The target is the phosphocarrier protein HPr from Bacillota: MNNMNKMKIRLNATADVQEFVRAAEKCDFDIDIQYDSTIVDAKSILGIFSLGLAKIFTVNCHGENAEFVDAIQKFAVA

The starting design is an antibody Fv: VH: QVQLVQSGAEVKKPGASVKVSCKAFGYTSTIYEMHWVRQAPGQGLEWVGWILFSSGRTNYAQKFQGRVTMTRDTSISTAYMELSRLRSDDTAVYYCARLDLTNLGAFIWGQGTMVTVSS VL: DIQMTQSPSSVSASVGDRVTIACRASESVNKLLNWYQQRPGKAPQLLIYAASTLASGVPSRFSGSGSGTDFTLTINSLQPEDFATYYCQQQWDTEYTFGGGTKLEIK

This is the structural model for those sequences.
């Protein structure tokens, strides 16, 4: 199985953030999004906006959901 | 302080196209969305779509798919919205609007461009 | 897309009155709801973002509340400059939508 606990993504537009957060909200587990040393709730659209656009974030899932991974693959980097 | 200055009013016949420009001043980043919103006389606001200034990626409201084209020229900090196959109910003021991240994605608006479609 | 319904469509009020404007979304928009003021012949201007946060320079007589599907804009002690049209707008969905507007007229 793929390791779905950590992914690297880039969100270039606020619409990307909207789509990401909507996908994250469907998960029944916590999801963290990290840039540098800052970690915010991936379900918090305002928290993600505070990190900025066009940066490479690390997504850390505290559970597994294949639909979520599929939904965010379009944002994946490396 | 960011300012958005739009091109002047246009009068068009049905079936023609119109291209409205929106020049950004006081802004140095290309990582932003330029949105377009229209308002028919005496009516409410209607979102048309956005263009991501850095890449040219677009997102259009379903209603305008196939009739609207948004472009930009990064060298002059200018975004464009072109609406084709005009009809009388396209008569409206067309606003450009940039997302303002200091207000968590709320819009900063241009002055508007009146487009009148009449025979 | 998410439909936004404003009520009332118009209201007549006097200087000093308190006015409440409602906005309902067809599905949850979380707290991603903005309020704009539009004076005649002018572009809309931001009043409130994230349902309840006043934009910079907006007088404290304006307030917003709500989350999910039901939102309220309140103007306490109306001033002459407050007679304008007010729009709600959701920012949760990738296709943005506005309410139909509420015109606030002097009585």
């Amino acid at each position: 199985m793929n390791n779905m606990n950590k992914m690297k993504i880039r969100l270039n537009a606020t619409a990307d953030v909207q789509e990401f957060v909507r996908a994250a909200e469907k998960c029944d587990f916590d999801i963290d999004i990290q840039y540098d040393s800052t970690i915010v709730d991936a379900k918090s659209i305002l928290g993600i906006f505070s990190l900025g656009l066009a940066k490479i974030f690390t997504v850390n899932c505290h559970g597994e959901n294949a639909e979520f991974v599929d939904a965010i693959q379009k944002f994946a980097v490396a | 302080q960011v300012q958005l200055v739009q091109s002047g009013a246009e009068v068009k016949k049905p079936g023609a196209s119109v291209k409205v420009s929106c020049k950004a001043f006081g802004y140095t980043s290309t990582i932003y969305e330029m949105h377009w919103v229209r308002q028919a006389p005496g009516q409410g606001l209607e979102w048309v779509g956005w263009i991501l200034f850095s890449s040219g990626r677009t997102n259009y409201a379903q209603k305008f798919q196939g009739r609207v084209t948004m472009t930009r020229d990064t060298s002059i900090s200018t975004a464009y919205m072109e609406l084709s196959r005009l009809r009388s109910d396209d008569t409206a003021v067309y606003y450009c609007a940039r997302l303002d991240l200091t207000n968590l994605g709320a819009f900063i608006w241009g002055q508007g461009t009146m487009v009148t479609v009449s025979s | 897309d998410i439909q936004m319904t404003q009520s009332p469509s118009s209201v007549s009020a006097s200087v000093g009155d308190r006015v409440t404007i409602a906005c309902r979304a067809s599905e949850s928009v979380n707290k991603l709801l903005n309020w704009y003021q539009q004076r005649p012949g002018k572009a809309p201007q931001l009043l409130i973002y994230a349902a309840s946060t006043l934009a910079s320079g907006v007088p404290s007589r304006f307030s917003g509340s709500g989350s999910g599907t039901d939102f309220t804009l309140t103007i306490n002690s109306l001033q002459p400059e407050d007679f304008a049209t007010y729009y709600c707008q959701q920012q949760w969905d990738t296709e943005y939508t506005f309410g139909g507007g509420t015109k606030l007229e002097i009585k």

The site on HPr combines a helix carrying T14, D16, Q18, R22 and E25, a hydrophobic helical patch of I45, L46 and F49, and loops around N12 and L53. The antibody's heavy chain meets the loops, F49 and the beginning of the first helix. Its light chain follows that helix and reaches across to I45.

Antibody residues are labelled heavy or light and numbered sequentially along each chain; all others belong to HPr. Every structure and binding outcome here is a prediction, untested by experiment. Each mutant is made from, and compared with, the best design so far, called the reference.

## Mutant 1

Heavy E33→D, in CDR-H1, makes the modelled interaction much weaker. The glutamate lies against A13 and T14 and hydrogen-bonds to the side chain and backbone of T14. Aspartate keeps the charge but is a carbon shorter, so it probably cannot reach. The mutant has no reliable pose in which to check this.

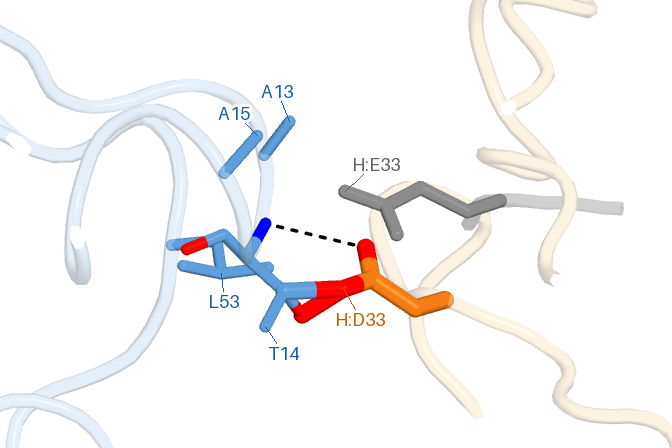
Heavy E33→D, with the old side chain gray, the new one orange, and target A13, T14, A15 and L53 blue. Only one of the repeated predictions is pictured each time, with dashes for its possible hydrogen bonds; some don't hold up in repeat predictions, and the text doesn't count them.

## Mutant 2

With heavy E33→S/light W92→K, the modelled interaction is far weaker, and the antibody cannot be placed with confidence. Serine is probably too short to bond to T14. In CDR-L3, lysine replaces a broad ring covering V21, R22 and E25 with a positive charge near R22. Either change could contribute.

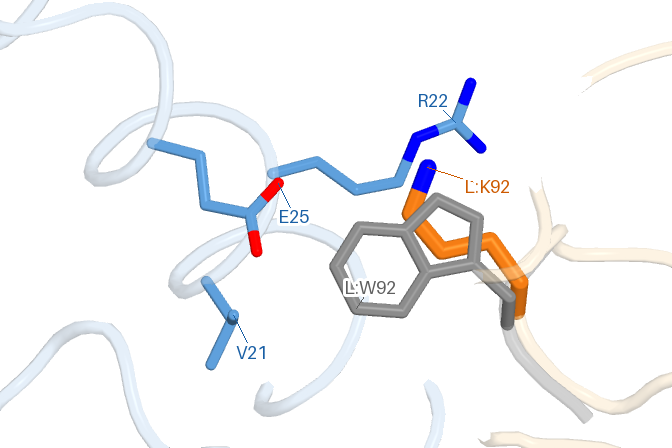
Light W92→K, laid onto the reference pose beside target V21, R22 and E25.

## Mutant 3

Heavy L104→P/light W92→Y sharply weakens the modelled interaction. The leucine, in CDR-H3, rests on F49, and proline could both lose that contact and distort the loop. Tyrosine offers the target helix a smaller ring. No dependable complex emerges, and this pair alone cannot separate the effects.

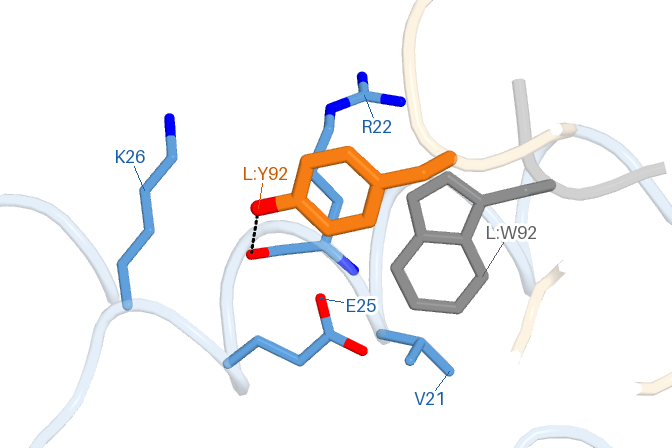
Light W92→Y near target V21, R22, E25 and K26.

## Mutant 4

Light S52→K/light T94→L leaves the modelled interaction about the same, and neither mutation is kept. Light position 52, in CDR-L2, has no lasting contact with HPr in either form. In CDR-L3, leucine sits against A15 and Q18 just as threonine does, suggesting the hydroxyl is dispensable.

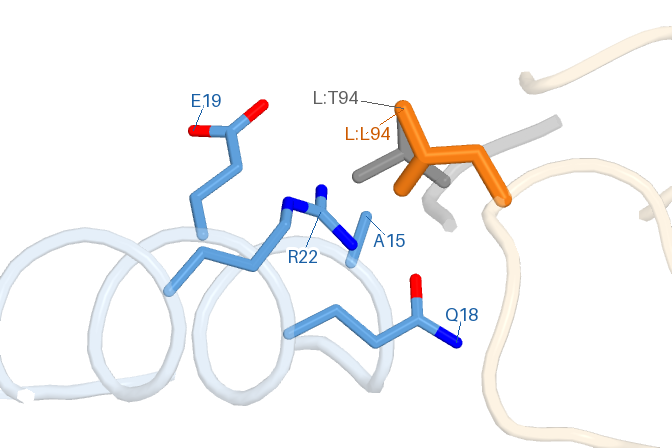
Light T94→L with target A15, Q18, E19 and R22.

## Mutant 5

The modelled interaction is essentially unchanged by light A50→M, so the reference stands. This CDR-L2 alanine only grazes L46, whereas methionine packs against it. The hydrophobic pairing is chemically reasonable, but added contact need not improve an interface.

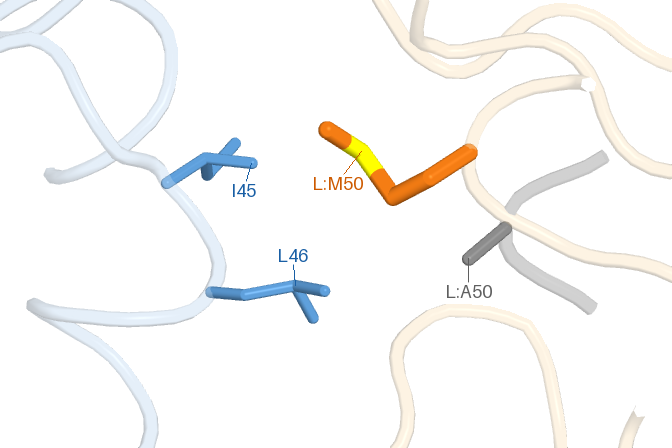
Light A50→M beside target I45 and L46.

## Mutant 6

Heavy E33→N/heavy L99→I gives a much weaker modelled interaction, with no trustworthy pose. The CDR-H3 leucine only brushes T14, while the glutamate hydrogen-bonds to it. The shorter, neutral asparagine is therefore the likelier cause, although isoleucine's branching could also disturb its loop.

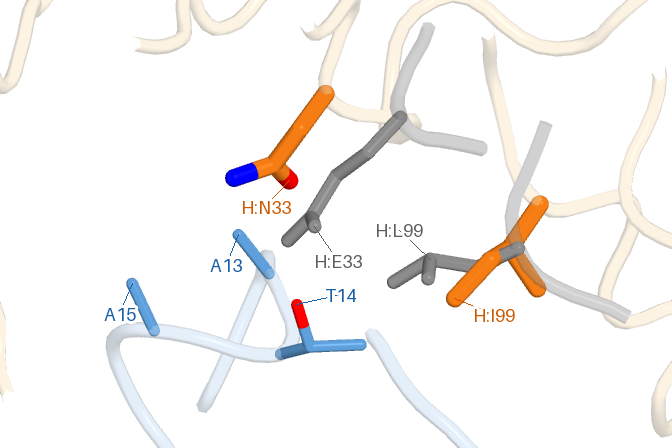
Heavy E33→N/heavy L99→I around target A13, T14 and A15.

## Mutant 7

Heavy T102→N/light N30→D makes the modelled interaction stronger and becomes the reference. In CDR-H3, a threonine with no steady contact gives way to an asparagine that hydrogen-bonds to the L53 backbone. In CDR-L1, a hydrogen bond to E25 is replaced by a negative charge close to that glutamate. The new bond plausibly outweighs the repulsion, though the mutations are not tested separately.

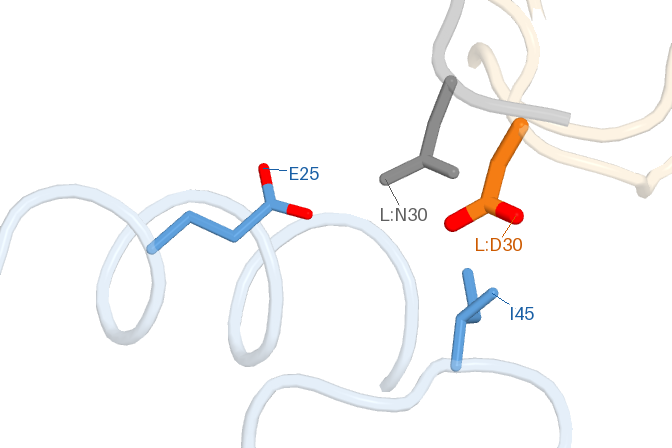
Light N30→D near target E25 and I45.

## Mutant 8

After heavy R57→S/light D30→M, the modelled interaction is far weaker and the placement uncertain. Methionine removes the like charge beside E25, which ought to help. Serine, however, gives up the CDR-H2 salt bridge to D16, and that loss is the more plausible explanation.

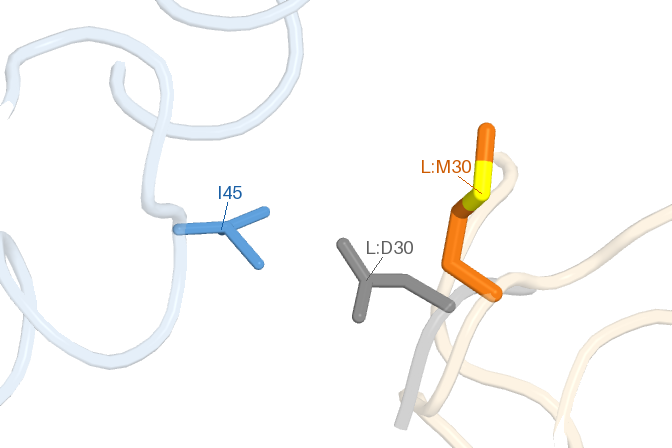
Light D30→M, laid onto the reference pose beside target I45.

## Mutant 9

Light W92→Y alone leaves the modelled interaction about level and is not carried forward. Tryptophan covers V21, R22, E25 and I45 and makes a backbone hydrogen bond with R22. Tyrosine keeps the packing on R22 and I45 and hydrogen-bonds to E25, while light T94 gains contact with Q18. This even trade points to the proline as the likely problem in mutant 3.

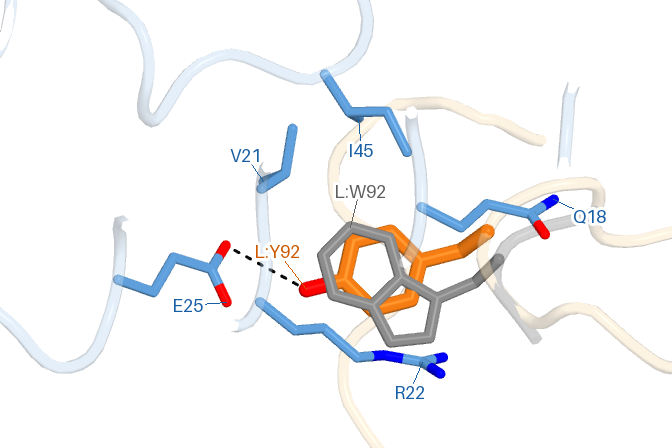
Light W92→Y among target Q18, V21, R22, E25 and I45.

## Mutant 10

The modelled interaction gets weaker with light L32→F/light A50→V. In CDR-L1, leucine touches I45 and L46, whereas phenylalanine touches Q18, V21 and I45. Valine adds I45 to alanine's contact with L46. Meanwhile, light W92 loses E25 and I45, and light D93 loses its backbone hydrogen bond to Q18. The extra bulk may displace CDR-L3.

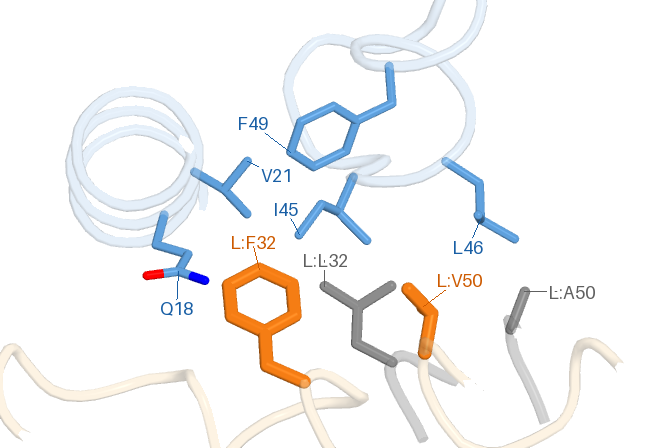
Light L32→F/light A50→V with target Q18, V21, I45, L46 and F49.

## Mutant 11

Heavy L104→F makes no appreciable difference to the modelled interaction, and leucine stays. Both side chains lie against F49. Hydrophobic contact seems sufficient here, with no extra reward for pairing aromatic rings.

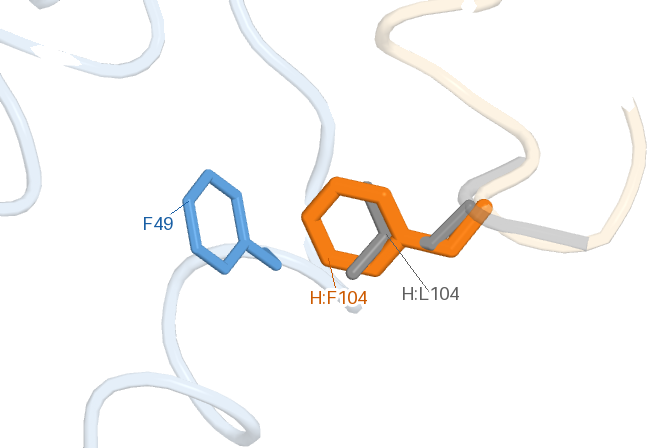
Heavy L104→F beside target F49.

## Mutant 12

Light Q91→M, in CDR-L3, strengthens the modelled interaction and joins the reference. Both residues hydrogen-bond to Q18 through their backbone. Elsewhere, light W92 loses contact with E25 and light T94 with A15, so the contacts do not explain the gain.

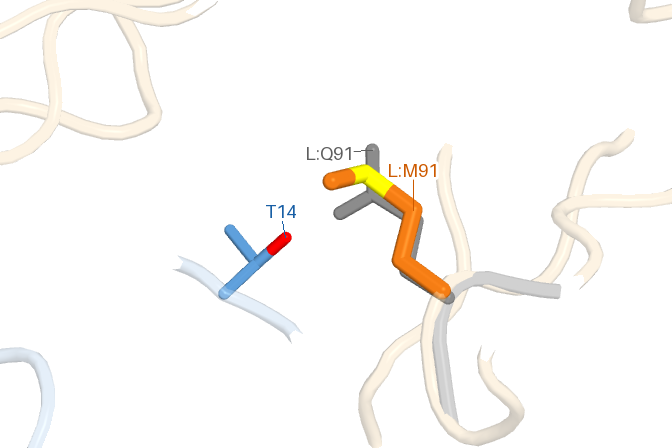
Light Q91→M near target T14.

## Mutant 13

Heavy N102→T/light W92→Y yields a weaker modelled interaction. Threonine gives up the bond to L53 and merely skims G52, although heavy L101 gains a backbone bond to L53 and light D30 no longer sits close to E25. Tyrosine keeps I45, loses V21 and shifts a backbone bond from R22 to Q18. Since tyrosine is tolerated in mutant 9, losing the asparagine is the likelier cost.

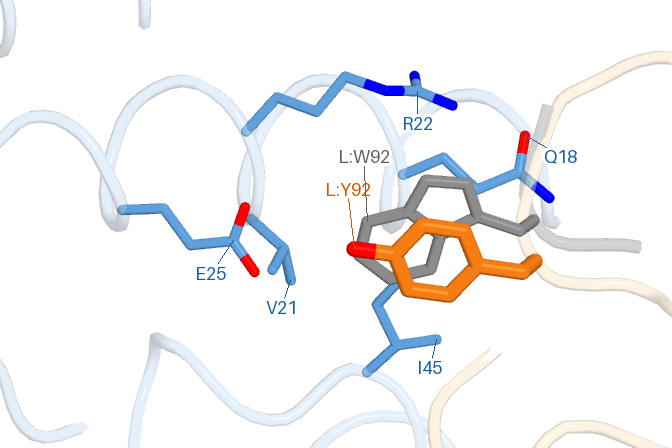
Light W92→Y with target Q18, V21, R22, E25 and I45.

## Mutant 14

The modelled interaction becomes much weaker with heavy R57→E/heavy L101→Y, and no convincing pose is found. Glutamate would face D16 with a like charge where arginine forms a salt bridge. Tyrosine may also be too bulky where the CDR-H3 leucine meets L53. The result echoes mutant 8, though neither isolates the arginine.

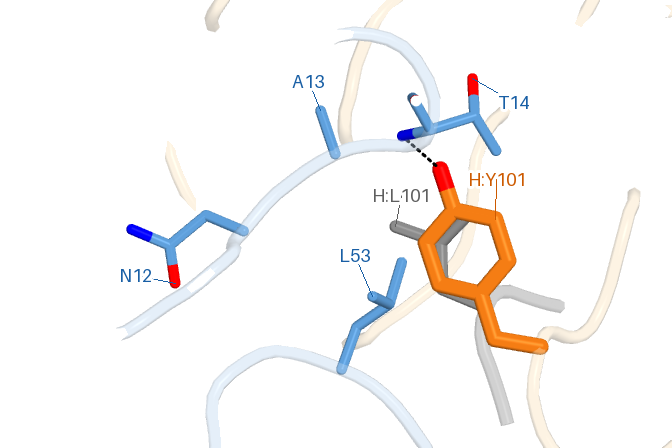
Heavy L101→Y near target N12, A13, T14 and L53.

## Mutant 15

With heavy S55→D/light K31→R, the modelled interaction gets stronger, and both mutations enter the reference. Heavy position 55, in CDR-H2, makes no persistent contact before or after. In CDR-L1, arginine rests on L46 as lysine does. Heavy L52 gains contact with A13, which may reflect a small adjustment in fit, but neither mutation can be credited alone.

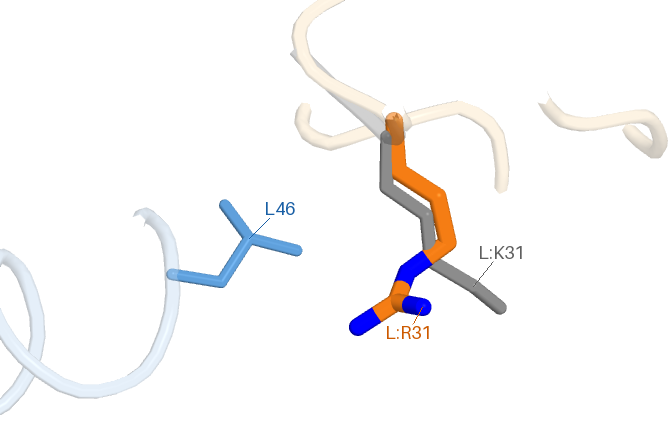
Light K31→R beside target L46.

## Mutant 16

Heavy E33→S alone greatly weakens the modelled interaction, leaving no reliable pose. Serine presumably cannot reproduce glutamate's hydrogen bonds to T14. This mutation could therefore account for mutant 2 by itself, and together with mutant 1 it suggests that reach matters here.

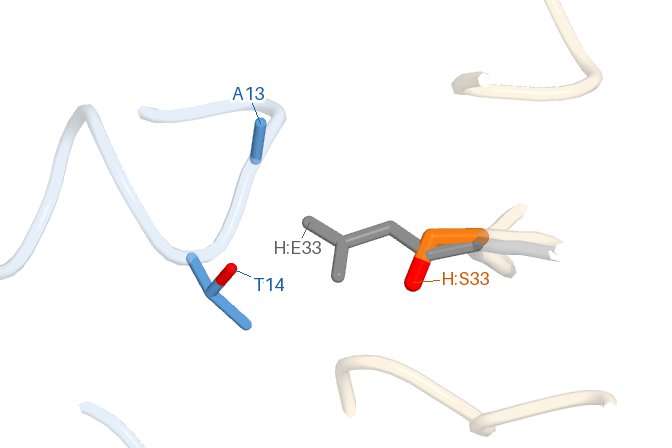
Heavy E33→S, laid onto the reference pose beside target A13 and T14.

## The final design

The best design in the series is mutant 15: VH: QVQLVQSGAEVKKPGASVKVSCKAFGYTSTIYEMHWVRQAPGQGLEWVGWILFSDGRTNYAQKFQGRVTMTRDTSISTAYMELSRLRSDDTAVYYCARLDLNNLGAFIWGQGTMVTVSS VL: DIQMTQSPSSVSASVGDRVTIACRASESVDRLLNWYQQRPGKAPQLLIYAASTLASGVPSRFSGSGSGTDFTLTINSLQPEDFATYYCQQMWDTEYTFGGGTKLEIK

It carries heavy S55→D/T102→N and light N30→D/K31→R/Q91→M. Its modelled interaction is much stronger than that of the starting design, and its interface is predicted with confidence.

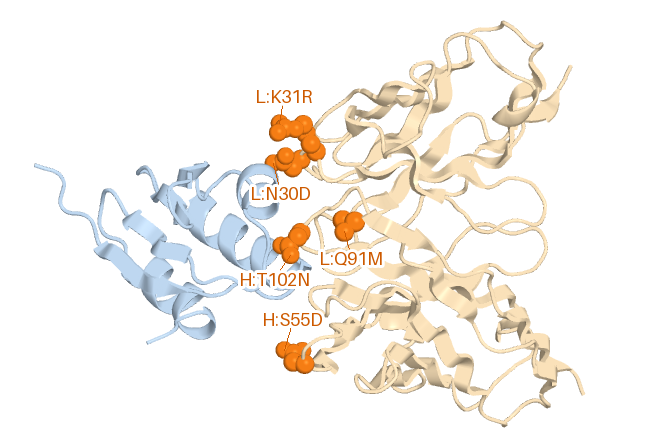
The final complex, with HPr pale blue, the antibody pale orange, and side chains that differ from the start as orange spheres.

## What HPr wants from a binder

The predictions favor well-placed polar side chains on the heavy chain. The clearest case is glutamate at heavy 33, long enough to hydrogen-bond to T14. Paired mutations also support arginine at heavy 57 opposite D16, and asparagine at heavy 102 against the L53 backbone.

Around these, the predictions favor hydrophobic cover: leucine or phenylalanine at heavy 104 for F49, leucine at light 32 for I45 and L46, and an aromatic ring at light 92. CDR-L3 holds Q18 largely through its backbone, so its shape probably matters. Methionine at light 91 is preferred, as is the pairing of heavy D55 with light R31, for reasons the contacts leave unclear.

The changes to avoid, by these predictions, are shortening heavy E33 and, less certainly, removing or reversing the charge of heavy R57, putting proline at heavy 104, or enlarging light 32 and light 50 together.